Designing a minibinder for a ribbon-helix-helix protein

The target is a ribbon-helix-helix domain-containing protein from Pseudomonadota.

Target sequence: MCQIFASTDPELFAPVTRSVRIAGVVTSVRLEAMFWSRLDEIAASQQMPTGRFLSVLYDEVVELRGEIGNFASLLRVICCRHAETSAAAAGRRMLDSSAA

Starting binder sequence: SISLESKKYFAKQFLVFKKLYFIAEESFKEYREENKDGDDSEEEEELFEELEEIFENLTKKFEEVMLSN

Computed backbone of the complex, before any changes:
């Protein structure tokens, strides 16, 4: 089996619930700690607190799509997209520099 | 060519992504099982397809970086 999971700090997988104001209602959001860390990074890059970032994100998605069926699922995808973009940018810079 | 130190850094970032992907994939499987006849199954499937695309794209980039000289 993959050694990646054997060497991973299990606290990263621990579910964490935060109370967040979503669409004007204080809502409990349950995500694994690793996703909260990523969301905190994303929100910081937008120069706002994580709770506000989630509220703004929720409102924007509802405006475009009408309703969100599973906000936690959406947040996990956003975290993975952010990680992909960061890694892809690093990889592209590494490949570009190899031409020298 | 990409230095060994740069390859190590990129591999650590890819490892983080694989952990995120694994957690997200398991959560989608659990949600599907609980909601296999639910009203939002189309939205959930679209999100899962996006997650798979993200994983494929990053895996390709990882291979490009690790195989370059």
């Amino acid at each position: 089996m993959c050694q990646i999971f054997a060497s991973t700090d299990p606290e990263l997988f621990a579910p964490v619930t935060r109370s967040v104001r979503i669409a004007g209602v204080v809502t409990s959001v349950r995500l694994e700690a690793m996703f909260w860390s990523r969301l905190d990074e994303i929100a910081a890059s937008q120069q706002m607190p994580t709770g506000r970032f989630l509220s703004v994100l929720y409102d924007e998605v509802v405006e475009l799509r009408g309703e969100i069926g599973n906000f936690a699922s959406l947040l996990r995808v956003i975290c993975c997209r952010h990680a992909e973009t960061s890694a892809a940018a690093a990889g592209r810079r590494m490949l570009d520099s190899s031409a020298a | 060519s990409i230095s060994l130190e740069s390859k190590k850094y990129f591999a650590k970032q890819f490892l983080v992504f694989k952990k995120l992907y694994f957690i997200a994939e398991e959560s989608f499987k659990e949600y599907r099982e609980e909601n296999k006849d639910g009203d939002d199954s189309e939205e959930e499937e679209e999100l899962f397809e996006e997650l798979e695309e993200i994983f494929e794209n990053l895996t390709k980039k990882f291979e490009e970086v690790m195989l370059s000289n």

All structures and outcomes here come from computed predictions, not from measurements.

Step 1. Carrying K to Q at position 19, the binder is predicted to bind more strongly than the starting design. In the binder's first helix, K19 lies against the target's I4, T8 and M34. Glutamine stays against M34 and forms a hydrogen bond with T8, so its neutral amide may be a better partner for the threonine. The mutation is kept, and this design becomes the running best.

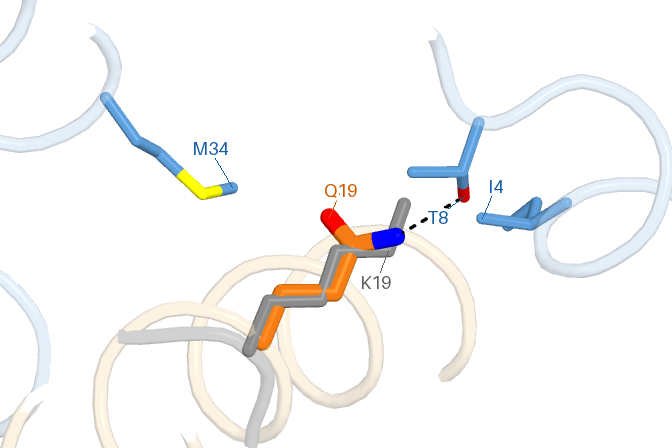
K to Q at position 19, with the old side chain gray, the new one orange and the target's I4, T8 and M34 blue. The close-ups each come from a single predicted structure, whose polar contacts are dashed; the text follows the consensus of the predictions, so the two can differ.

Step 2. With D to E at position 40 introduced, the predicted affinity holds about steady. D40, in a binder loop, only grazes the target's G69, and glutamate finds no lasting partner. Lengthening an acidic side chain at the fringe of the interface seems to matter little. D40 stays.

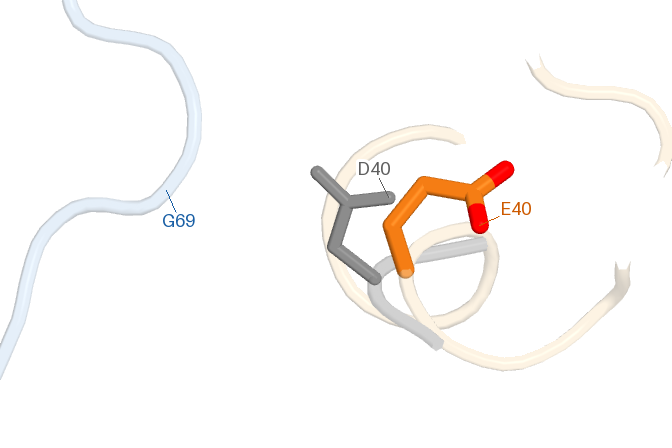
D to E at position 40, with the target's G69.

Step 3. Carrying L to R at position 51, the binder is severely impaired in predicted binding relative to the running best. L51, in the binder's second helix, rests on the target's C80. With arginine, the complex cannot be modelled reliably, so there are no new contacts to read. A long, charged side chain is plausibly a poor fit for a snug, nonpolar site. L51 stays.

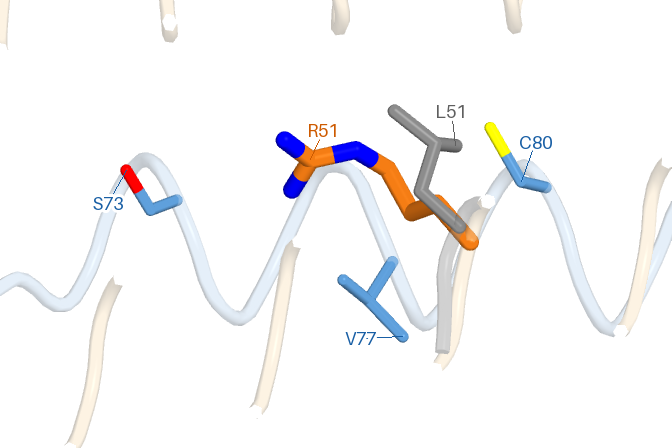
L to R at position 51, with the target's S73, V77 and C80.

Step 4. Carrying L to S at position 15, the binder is expected to bind about as well as the running best. In that design, the binder's L15 has no consistent contact with the target, and serine merely brushes the target's I4. A hydrophobic side chain that buries little against the target probably has little to lose. The mutation is dropped.

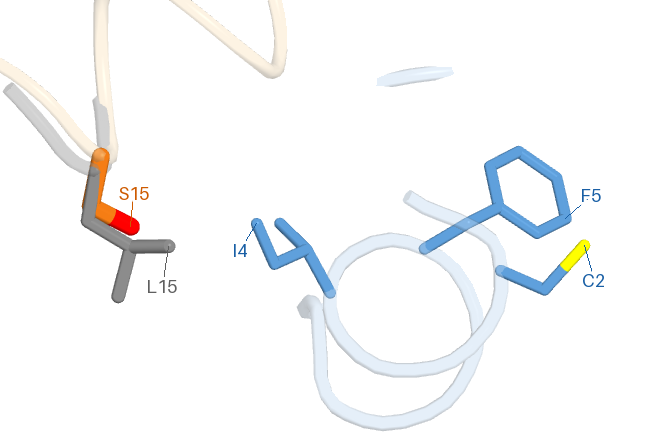
L to S at position 15, with the target's C2, I4 and F5.

Step 5. With I to L at position 23 introduced, the predicted affinity rises. Both side chains reach from the first helix to the target's F13, E32, M34 and F35, a largely hydrophobic patch, so the contacts alone do not explain the gain. Leucine branches farther from the backbone and suits a helix better, either of which could improve the fit. Elsewhere, the binder's K61 no longer sits close to the like-charged target residue R92. L23 joins Q19 in the running best.

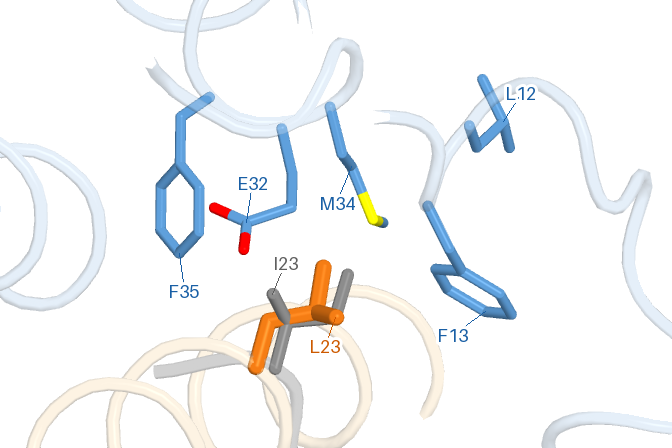
I to L at position 23, with the target's L12, F13, E32, M34 and F35.

Step 6. Carrying L to A at position 47, the binder is impaired in predicted binding. From the second helix, L47 covers the target's S73, L74 and V77, whereas alanine reaches only V77. Contacts also shift along the first helix, where the binder's F22 loses the target's F5. The likely cost is the hydrophobic surface that a methyl group can no longer cover. L47 stays.

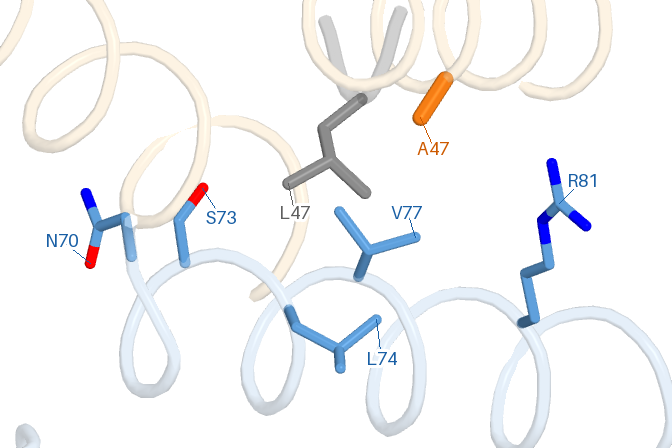
L to A at position 47, with the target's S73, L74 and V77.

Step 7. Carrying Y to S at position 21, the binder is predicted to be far weaker than the running best. Tyrosine and serine alike only skim the target's C80, so direct contacts do not account for the drop. Farther away, the binder's I2, Y9 and L58 lose contacts with the target's L95, M94 and A88 respectively, while new ones form at its A87 and A90. The ring may help hold the binder's helices in register. Y21 is retained.

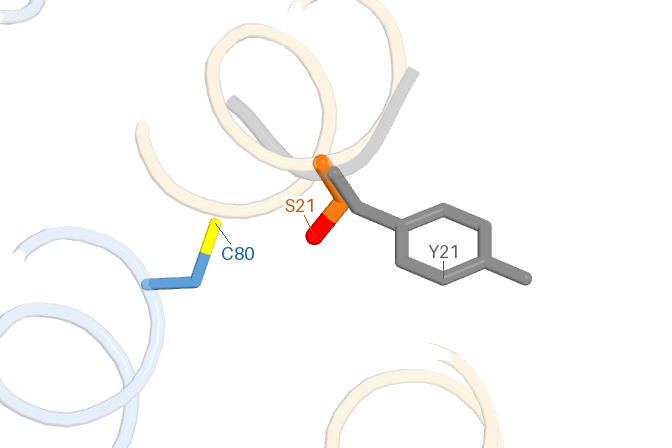
Y to S at position 21, with the target's C80.

Step 8. With E to R at position 64 introduced, the predicted affinity falls. Near the end of the second helix, either side chain leans on the target's L95. With arginine present, however, the binder's K61 is again close to the target's R92. Reversing the charge may make this part of the binder too positive for the surface it faces. E64 stays.

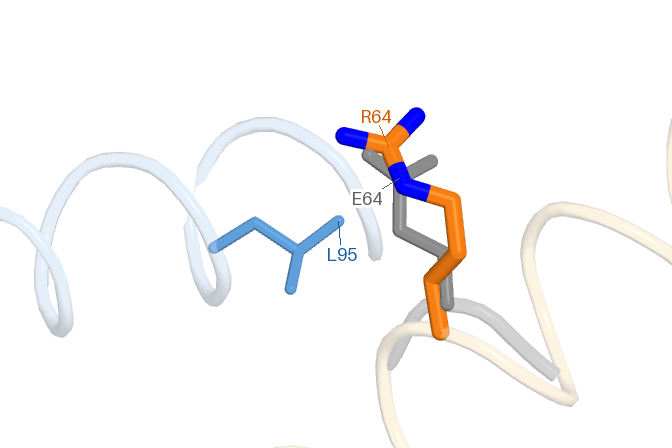
E to R at position 64, with the target's L95.

Step 9. Carrying A to L at position 24, the binder is greatly impaired in predicted binding. A24, in the first helix, sits against the target's R76, and the leucine variant yields no dependable model of the complex. Alanine probably lets the helix approach closely, leaving no room for a larger side chain. The mutation is rejected.

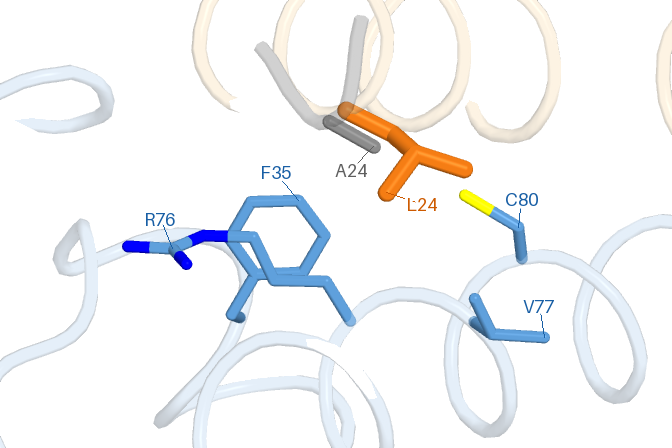
A to L at position 24, with the target's F35, R76, V77 and C80.

Step 10. Carrying L to R at position 20, the binder is expected to be much weaker than the running best. The binder's L20 nestles against the target's M34 and F35, and with arginine the binding arrangement becomes uncertain. Burying a charge against methionine and phenylalanine is costly, and the target's nearby R38 could add repulsion. L20 stays.

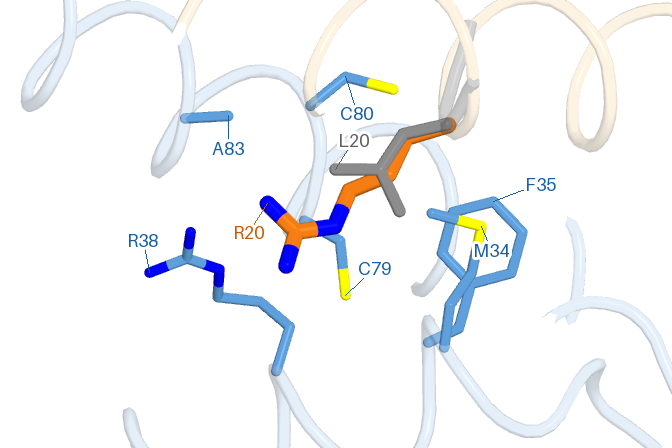
L to R at position 20, with the target's M34, F35, R38 and C80.

Step 11. With L to F at position 51 introduced, the predicted affinity falls sharply. The binder's leucine contacts the target's C80, but phenylalanine, like arginine before it, leaves no trustworthy model. Since phenylalanine is nonpolar, charge cannot explain both results. The simpler inference is that the site fits leucine and has no space for anything bigger. L51 again stays.

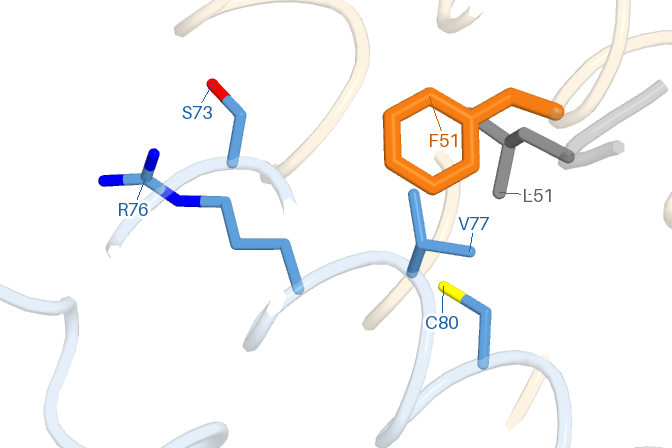
L to F at position 51, with the target's S73, R76, V77 and C80.

Step 12. Carrying E to M at position 44, the binder is impaired in predicted binding relative to the running best. E44, in the second helix, accepts a hydrogen bond from the target's S73. Methionine gives this up for nonpolar contact with S73 and L74, and the binder's F28 loses its hold on the target's S73 and V77. The added hydrophobic contact apparently does not repay these losses. E44 is retained.

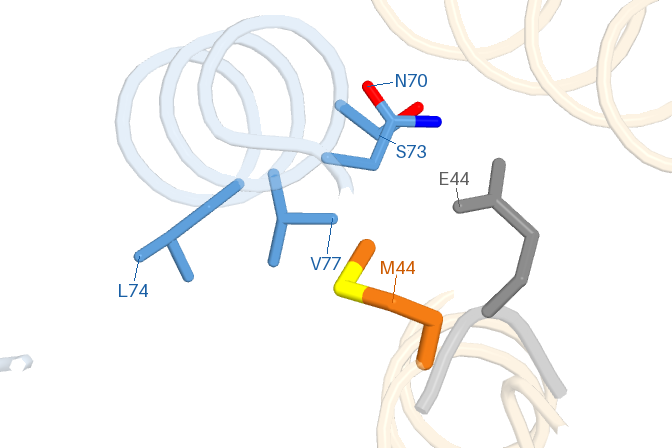
E to M at position 44, with the target's N70, S73, L74 and V77.

Step 13. Carrying L to F at position 23, the binder is predicted to be far weaker than the running best. The ring still meets the target's F13, M34 and F35, but trades its E32 for its F5, and the binder's Q19 loses contact with M34. Leucine outranks both isoleucine and phenylalanine here, which suggests that the patch selects for shape and that the rigid ring crowds its neighbors. L23 stays.

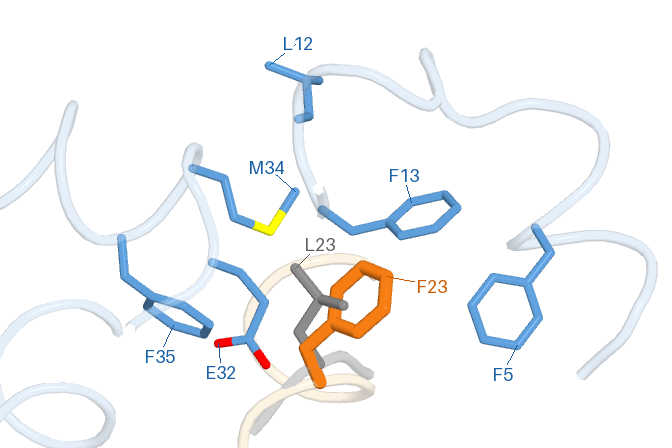
L to F at position 23, with the target's F5, F13, E32, M34 and F35.

Step 14. With F to N at position 17 introduced, the predicted affinity is about the same. From the first helix, F17 lies against the target's C80 and E84, while asparagine only comes lightly near its R38, A83 and A87. Other contacts are both gained and lost, and they do not clearly explain the tolerance. Touching the target evidently need not make a large side chain essential. The running best keeps F17.

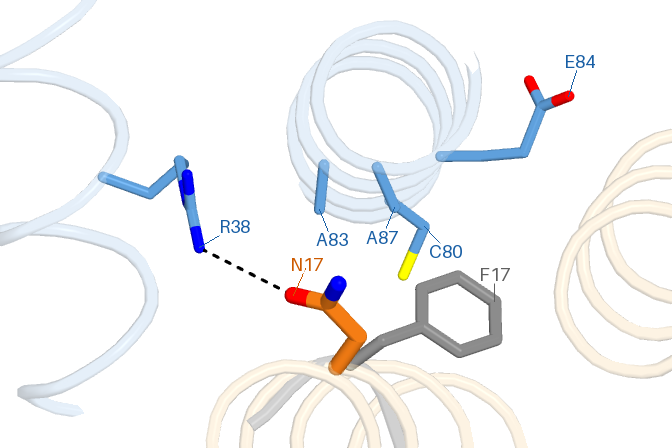
F to N at position 17, with the target's R38, C80, A83, E84 and A87.

Step 15. Carrying K to L at position 61, the binder is improved in predicted binding. K61, in the second helix, makes only glancing contact with the target's A88, R92 and L95. Leucine settles against A88, G91 and R92. Alanine and glycine leave a shallow surface that a nonpolar side chain can cover, and removing a positive charge near R92 may also help. L61 enters the running best.

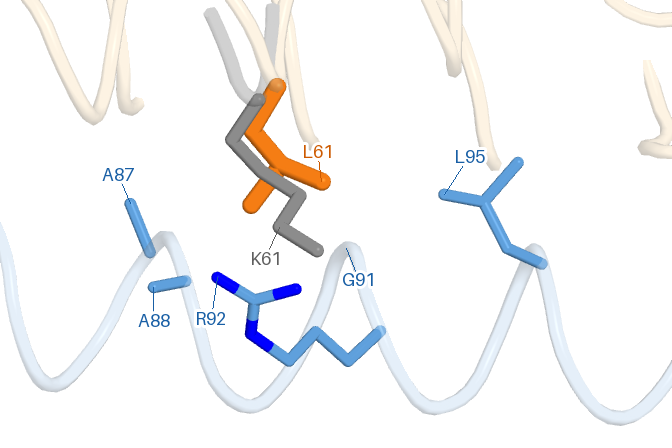
K to L at position 61, with the target's A88, G91, R92 and L95.

Step 16. Carrying F to N at position 28, the binder is expected to bind much as the running best does. In the first helix, F28 rests on the target's S73 and V77. Asparagine instead hydrogen bonds to R76 and to both the backbone and side chain of S73, while the binder's S27 switches its hydrogen bond from the target's R76 to its E32. The new polar contacts seem roughly to offset the lost ring. F28 stays.

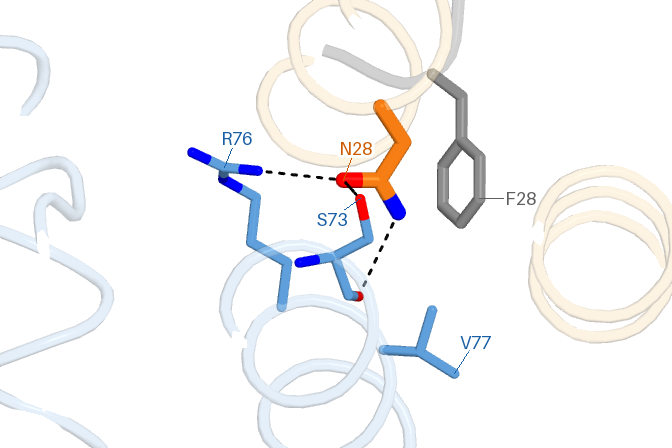
F to N at position 28, with the target's S73, R76 and V77.

The best design overall comes from step 15 and carries K to Q at position 19, I to L at position 23 and K to L at position 61. It is predicted to bind far better than the starting design, and its interface is modelled with confidence.

Final binder sequence: SISLESKKYFAKQFLVFKQLYFLAEESFKEYREENKDGDDSEEEEELFEELEEIFENLTKLFEEVMLSN

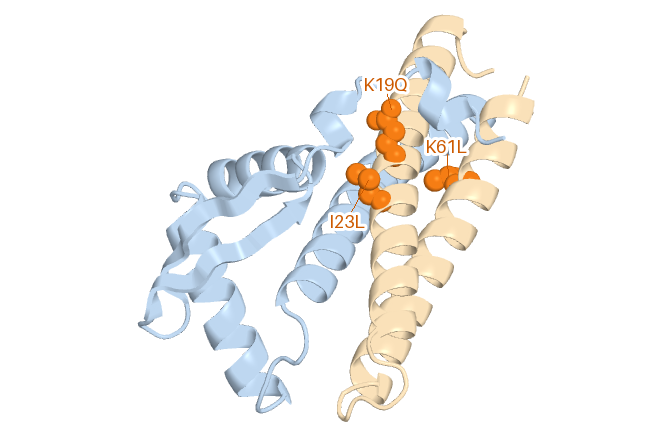
The final complex, with the target pale blue, the binder pale orange and the side chains that differ from the start as orange spheres.

For this target, the predictions favor closely fitted aliphatic side chains on both binder helices. Leucine suits position 20 against the target's M34 and F35, 23 against the patch around F13, 47 against L74 and V77, 51 against C80, and 61 against A88 and G91. Position 24, facing the target's R76, favors a small alanine. Among polar contacts, the predictions favor glutamine at 19 for the target's T8 and glutamate at 44 for its S73. Binder positions 15, 17, 28 and 40 tolerate the substitutions tried, without gain.

The changes to avoid are extra bulk at binder positions 23, 24 and 51, arginine at 20, positive charge at 61 or 64 near the target's R92, and methionine in place of the hydrogen-bonding E44. The predictions also disfavor trimming the binder's L47 or Y21, even though the tyrosine itself hardly reaches the target.